Student: The target is a DUF5018 domain-containing protein from Bacteroidales.

Target sequence: MKRIKLSDTKWLMLLLMCMPLIASCSKEDLPAYEEAEITKVGAYHRFYSGDKDALTGENIVAEKELDRTNDIDSDNGIATAVFTIPAAGGKFTEAERAKVSLNNLVVYVNISTAARVTPLDGSPKFGVPADWTQEHKYSVMAADGTKKIWTIKVSLNK

Starting binder: QLRLVLINLYRGNYDQDEFLERVEKFDLSEKDKKELEILADAYYYIRVNQHVPYSKKQIRKIMRRLYKKYLKQ

Structure prediction before any mutation:
Amino acid sequence: MKRIKLSDTKWLMLLLMCMPLIASCSKEDLPAYEEAEITKVGAYHRFYSGDKDALTGENIVAEKELDRTNDIDSDNGIATAVFTIPAAGGKFTEAERAKVSLNNLVVYVNISTAARVTPLDGSPKFGVPADWTQEHKYSVMAADGTKKIWTIKVSLNK
Amino acid sequence: QLRLVLINLYRGNYDQDEFLERVEKFDLSEKDKKELEILADAYYYIRVNQHVPYSKKQIRKIMRRLYKKYLKQ
């Protein structure tokens, strides 16, 4: 569950709707998996929808996921993604579609079960807007402590 | 109010840095700021579908304390 929509009125309901957050947190013993892999590289364009939240008055954020082709070279630790901008529609207008660029893109990855990923050399965090006009490096650490260095390369078809 | 800032984090209207910028505008103790940082970090890991490096007990304790202190008001 990547994004949760809220109806208004009860802030206590906000806390209860954090049940997925609580269910996802664990200190319990995990198997000592050795895999330190990136298995997916995805991206979306994050933008203001043009609407305001009736409760907070803040601009409402929208996200448009890009179509992708991944080439995962596990032997060399190179994850390559070619993104394609989907057609405009709804809040993702033609004007907004024209703004999609590598210099302000949200990239995310799937990694091996129980692994952790850490940016290297000033590389951006996943899941926030960042500049992806250059390749970036990451350390993926398996549950057993095994580390693997990954290079992520992205490009954008218009 | 702080409740509304938390709603925007939950909805994904704020990324982690935007949330923390808004939190700085409140007169909060260092403990409160640290716990809010942990909460925002946990939401971040959920959103990026990665292992959350905080225990259920730790997160539950933070949520209950902040609820009593700020969200009941």

Tutor: All structures here are predictions, and each replacement's effect on binding is computed, not measured.

Student: What does D15L/E21K/M63F do to the binder?

Tutor: Predicted affinity increases greatly, and this mutant becomes the baseline. In a binder loop, Leu15 keeps Asp15's contact with the target's Val128 and adds one with Arg46, whose long stem can suit a nonpolar neighbor. In helix 4, Phe63 rests against target Cys18, as methionine did. Binder position 21 makes no lasting contact either way. With three replacements together, none can take the credit yet.

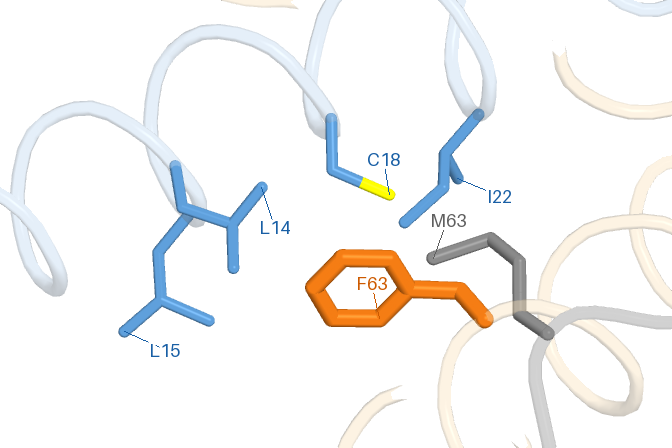
M63F near target Leu14, Leu15, Cys18 and Ile22, with the old side chain gray, the new one orange and target residues blue. Each close-up shows one of several predicted models, with close polar atoms joined by dashes; some don't hold up in repeat predictions, and the text doesn't count them.

Student: What about L4N, in helix 1?

Tutor: Predicted affinity is essentially unchanged, so the baseline stays. Leu4 lies against the target's Leu55 and Thr56, while the polar asparagine keeps only Thr56. That Leu55 contact seems dispensable.

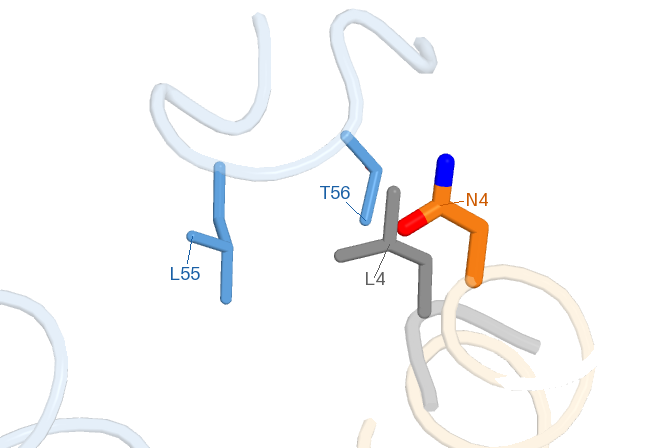
L4N beside target Leu55 and Thr56.

Student: And R11H/G12N?

Tutor: The modelled interface deteriorates sharply. His11 replaces arginine's salt bridge to target Asp53 with a hydrogen bond. Asn12 keeps glycine's backbone hydrogen bond to target Arg46 and adds a bond to Glu63. However, the binder shifts, and its Arg47 loses a salt bridge to that same glutamate. The loop may need glycine's small size, though neither replacement is isolated.

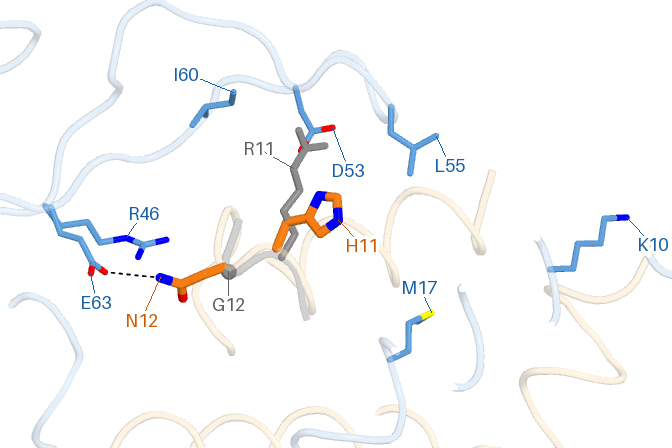
R11H/G12N with target Arg46, Asp53 and Glu63.

Student: How does Y54W/F63I fare?

Tutor: It is predicted to destabilize the complex severely, leaving no reliable binding arrangement. The binder's loop residue Tyr54 only grazes target Cys25 and Ser26, while its Phe63 sits on Cys18. The bulkier tryptophan or the loss of the phenyl ring could be responsible.

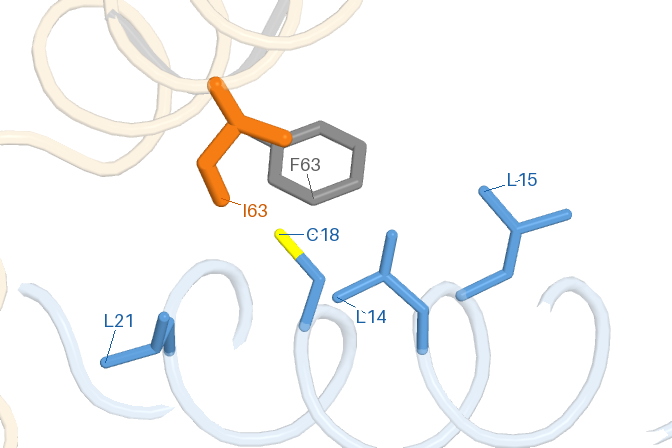
F63I overlaid on the baseline pose, near target Leu14, Leu15, Cys18 and Leu21.

Student: What happens with L4M/R47E?

Tutor: The modelled interaction gets much weaker, and the binder cannot be placed with confidence. Methionine is a mild substitute for Leu4, which touches target Leu55 and Thr56. Arg47, in helix 3, is the likelier loss: although close to the target's positive Arg46, it forms a salt bridge with Glu63 and a hydrogen bond to the Gly127 backbone. Glutamate would bring negative charge toward Glu63.

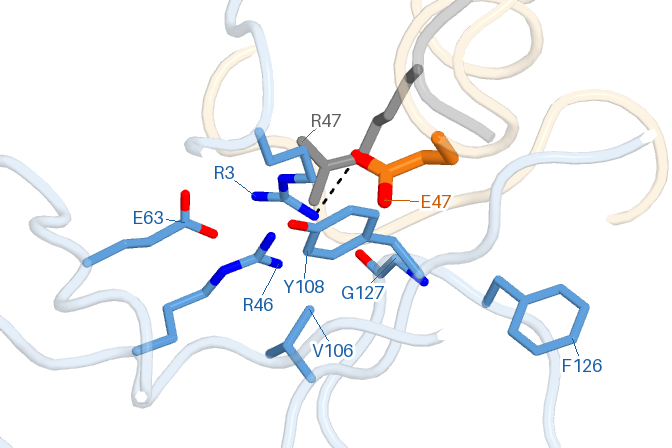
R47E among target Arg46, Glu63 and Gly127.

Student: And the smaller side chains of D17A/A42G?

Tutor: These are computed to be highly unfavorable, with no dependable pose. Alanine removes the salt bridge from Asp17, in binder helix 2, to target Lys125. Ala42 hardly reaches target Leu21, but glycine there might loosen the binder's helix 3.

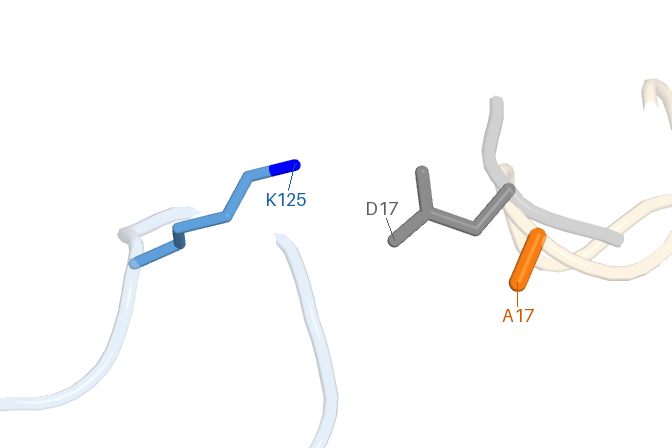
D17A superimposed on the baseline pose beside target Lys125.

Student: What does Y10L/R11H give?

Tutor: The modelled interface improves, making this the baseline. Leu10 gives up tyrosine's contact with target Leu14, while His11 hydrogen-bonds to target Asp53 and leans on Leu55. The binder shifts, and its Asn8 gains a hydrogen bond to target Thr56 and contact with Glu58. Since R11H also appeared with G12N, either Asn12 caused that earlier decline or histidine needs Leu10 beside it.

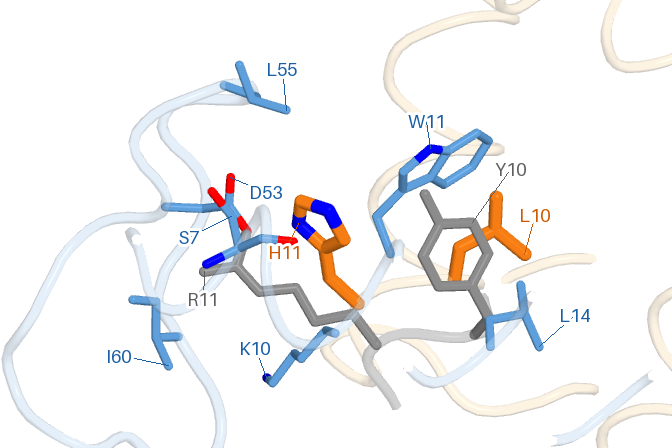
Y10L/R11H near target Leu14, Asp53 and Leu55.

Student: How about H11N/Y14E?

Tutor: Predicted affinity decreases steeply, and no trustworthy pose emerges. Asparagine lacks the ring that His11 presents to target Asp53 and Leu55. The binder's Tyr14 lies against target Glu58, so glutamate there plausibly causes repulsion.

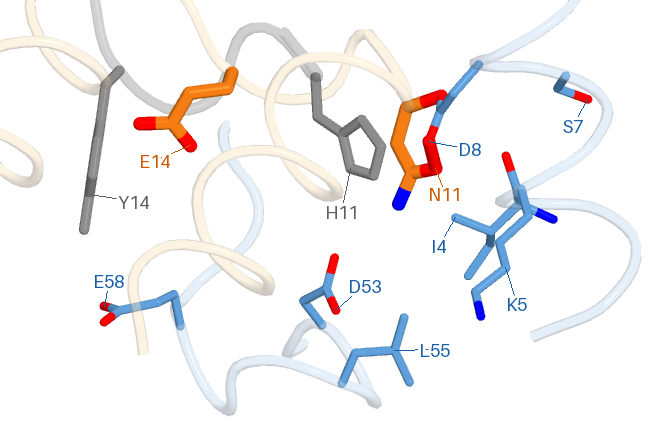
H11N/Y14E with target Asp53, Leu55 and Glu58.

Student: And L4Y/D17K/L71I?

Tutor: This mutant is predicted to destabilize the complex greatly, and its placement is uncertain. Tyrosine adds bulk where Leu4 meets target Thr56. Asp17 now only brushes target Lys125, but lysine would put like charges near each other. The binder's Leu71 has no persistent contact to lose. The cause remains unresolved.

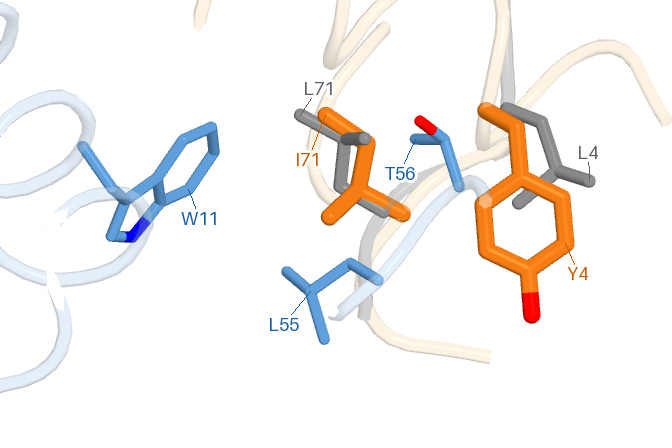
L4Y/L71I laid over the baseline pose, near target Trp11, Leu55 and Thr56.

Student: What comes of N8H/F63V/Y67R?

Tutor: The modelled interaction gets weaker. His8 retains asparagine's hydrogen bond to target Thr56 and also touches Asp53. But the binder moves: its Ile7 leaves target Leu55 and Thr56, and its His11 loses the bond to Asp53, which may explain the decline. Binder positions 63 and 67 have no regular target contact before or after.

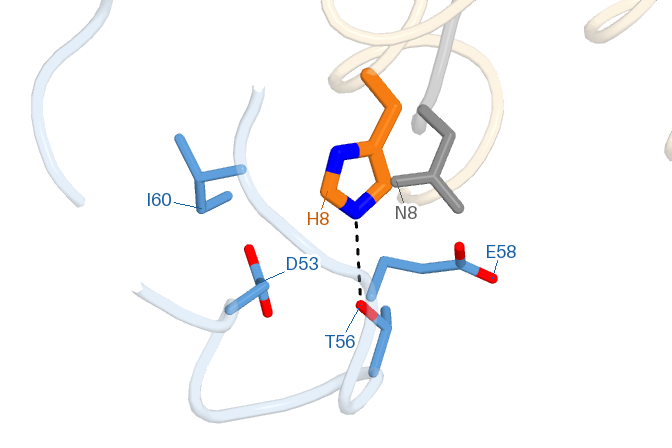
N8H among target Asp53, Thr56, Glu58 and Ile60.

Student: What about H11T/H51Q/L71Y?

Tutor: It is computed to be strongly unfavorable. Thr11 loses histidine's contacts with target Asp53 and Leu55 and merely skims Arg3. As the binder shifts, its Ile7 and Asn8 lose contacts with that same target loop. Binder position 51 stays marginal near target Arg116, and Tyr71's new contact with target Trp11 evidently does not compensate.

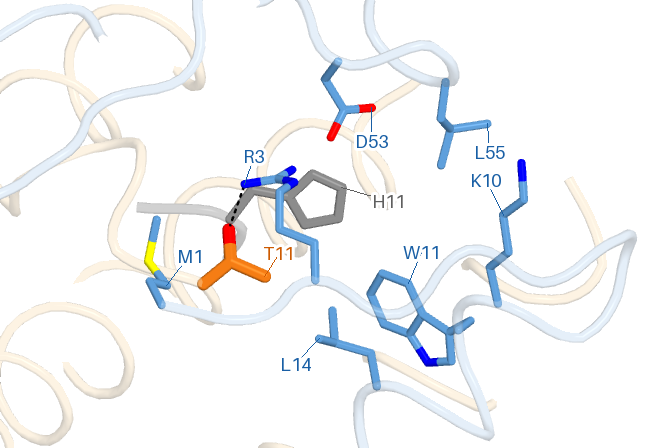
H11T near target Arg3, Asp53 and Leu55.

Student: And L15S/Q16A?

Tutor: Predicted affinity decreases markedly. Small, polar Ser15 loses the target's Val128 and scarcely reaches Arg46, while Ala16 cannot make glutamine's hydrogen bond to target Lys125. The binder's Gly12 and Arg47 also lose their hydrogen bonds to target Arg46 and Gly127, respectively.

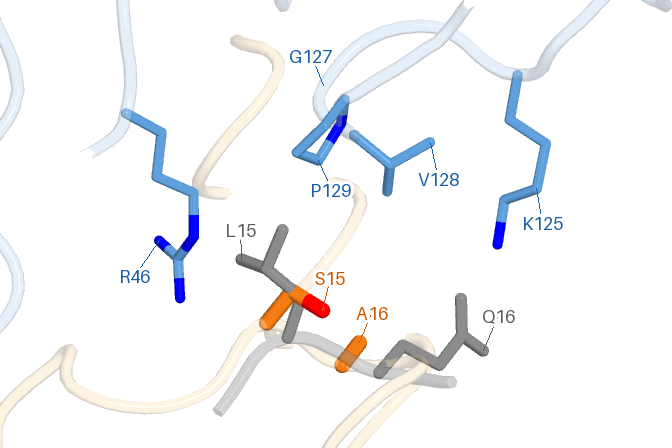
L15S/Q16A facing target Arg46, Lys125 and Val128.

Student: What is the effect of L15F/K56R?

Tutor: The modelled interface deteriorates considerably. Phe15 still touches target Arg46 but trades Val128 for Pro129. The binder shifts, and its Asn13 and Arg47 lose hydrogen bonds to the target backbone. The ring may be too large, though Arg56, newly grazing target Ile22, could contribute.

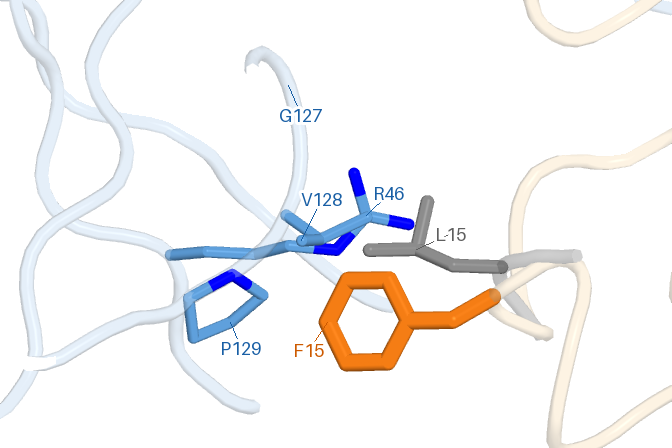
L15F beside target Arg46, Val128 and Pro129.

Student: And L15D alone, restoring the starting residue?

Tutor: The modelled interaction gets far weaker, with no credible pose. Aspartate might seem a natural partner for target Arg46, yet leucine's nonpolar contact with Arg46 and Val128 appears to matter more. This suggests D15L contributed to the first mutant's gain.

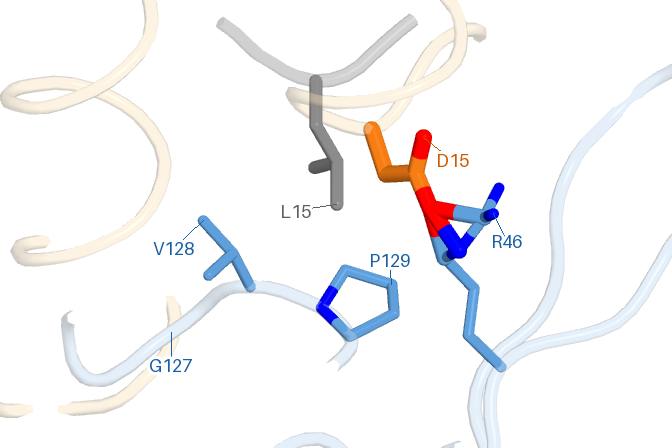
L15D near target Arg46, Gly127 and Val128.

Student: What does Y14I do?

Tutor: It is predicted to stabilize the complex and joins the baseline. Tyr14 rested on target Glu58, whereas isoleucine makes only glancing contact with Glu58 and Arg46. The binder repositions, and Glu58 gains a hydrogen bond from the binder's Asn8 and a salt bridge with its Arg22, although binder Asn13 loses a backbone bond to Arg46. Removing the ring may open the glutamate to polar partners.

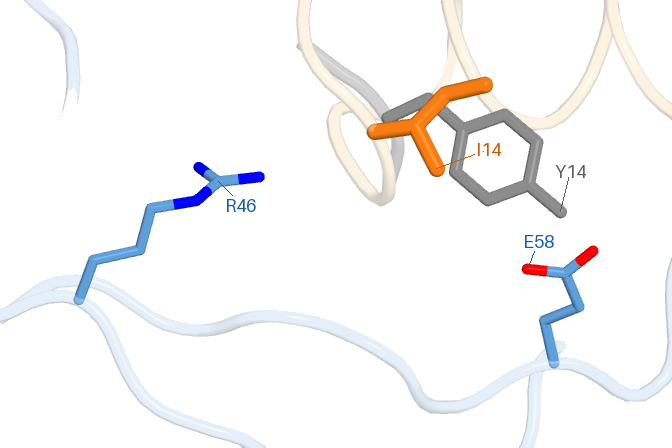
Y14I with target Arg46 and Glu58.

Student: How does L15V compare?

Tutor: Predicted affinity decreases. Valine keeps contact with target Val128 but not Arg46, and the binder's Asp17 loses its salt bridge to target Lys125. Being nonpolar seems insufficient without leucine's reach.

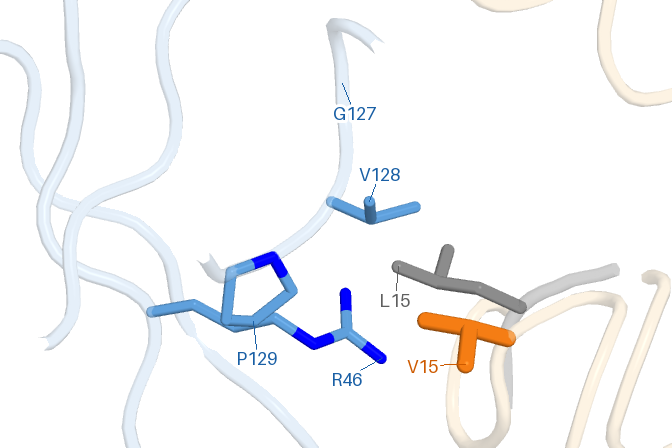
L15V beside target Arg46 and Val128.

Student: And Y43I, in helix 3?

Tutor: The modelled interaction stays about as strong, so the replacement is not kept. Neither side chain consistently touches the target. The pose shifts and binder Val48 meets target Phe126, without evident benefit.

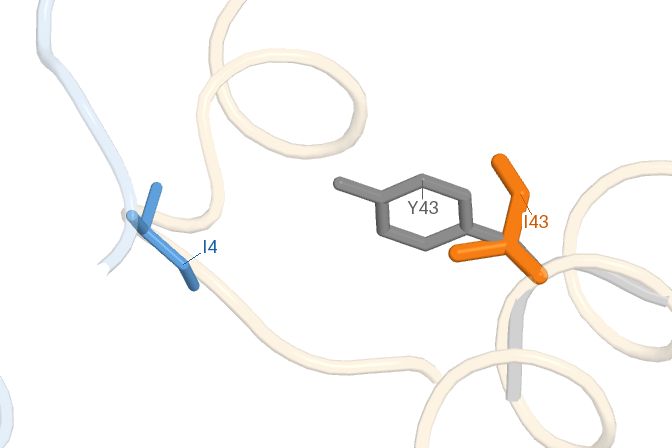
Y43I near target Ile4.

Student: Which design is best overall?

Tutor: The one carrying Y10L/R11H/Y14I/D15L/E21K/M63F. Its modelled interface is confident, and its predicted affinity is far above the starting binder's.

Its sequence is: QLRLVLINLLHGNILQDEFLKRVEKFDLSEKDKKELEILADAYYYIRVNQHVPYSKKQIRKIFRRLYKKYLKQ

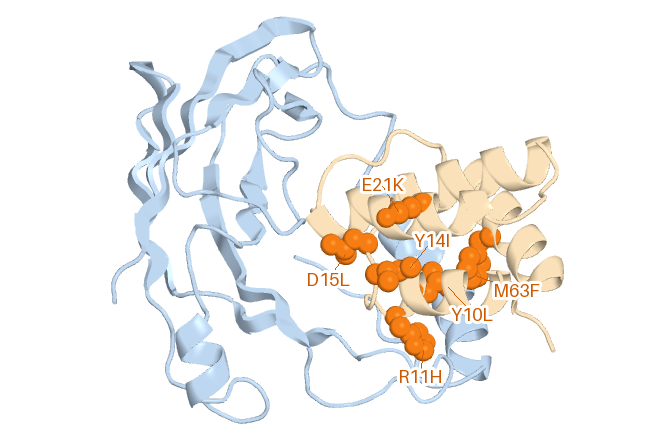
The whole final complex, with the target pale blue, the binder pale orange and side chains that differ from the start as orange spheres.

Student: So what does this target want from a binder?

Tutor: The predictions most clearly favor leucine at binder position 15, spanning the target's Arg46 and Val128. Aspartate and valine each do worse alone, as do serine and phenylalanine in combinations. They also favor isoleucine over tyrosine at 14, with the binder's Asn8 and Arg22 engaging target Glu58, and His11, introduced with Leu10, bonding to target Asp53.

Evidence from combined replacements supports keeping the binder's Gly12 against target Arg46, its Gln16 and Asp17 facing Lys125, and its Arg47 linking Glu63 and Gly127. In the final model, binder Ile7 covers target Leu55 and Thr56, while Ile59, Phe63 and Tyr67 offer hydrophobic surface to the target helix from Leu12 to Met19, though these helix contacts vary between models. Binder position 4 tolerates asparagine, and 43 tolerates isoleucine.

The predictions argue against changing Leu15's size or polarity, and more tentatively against placing acids opposite target Glu58 or Glu63, or a positive charge beside its Lys125.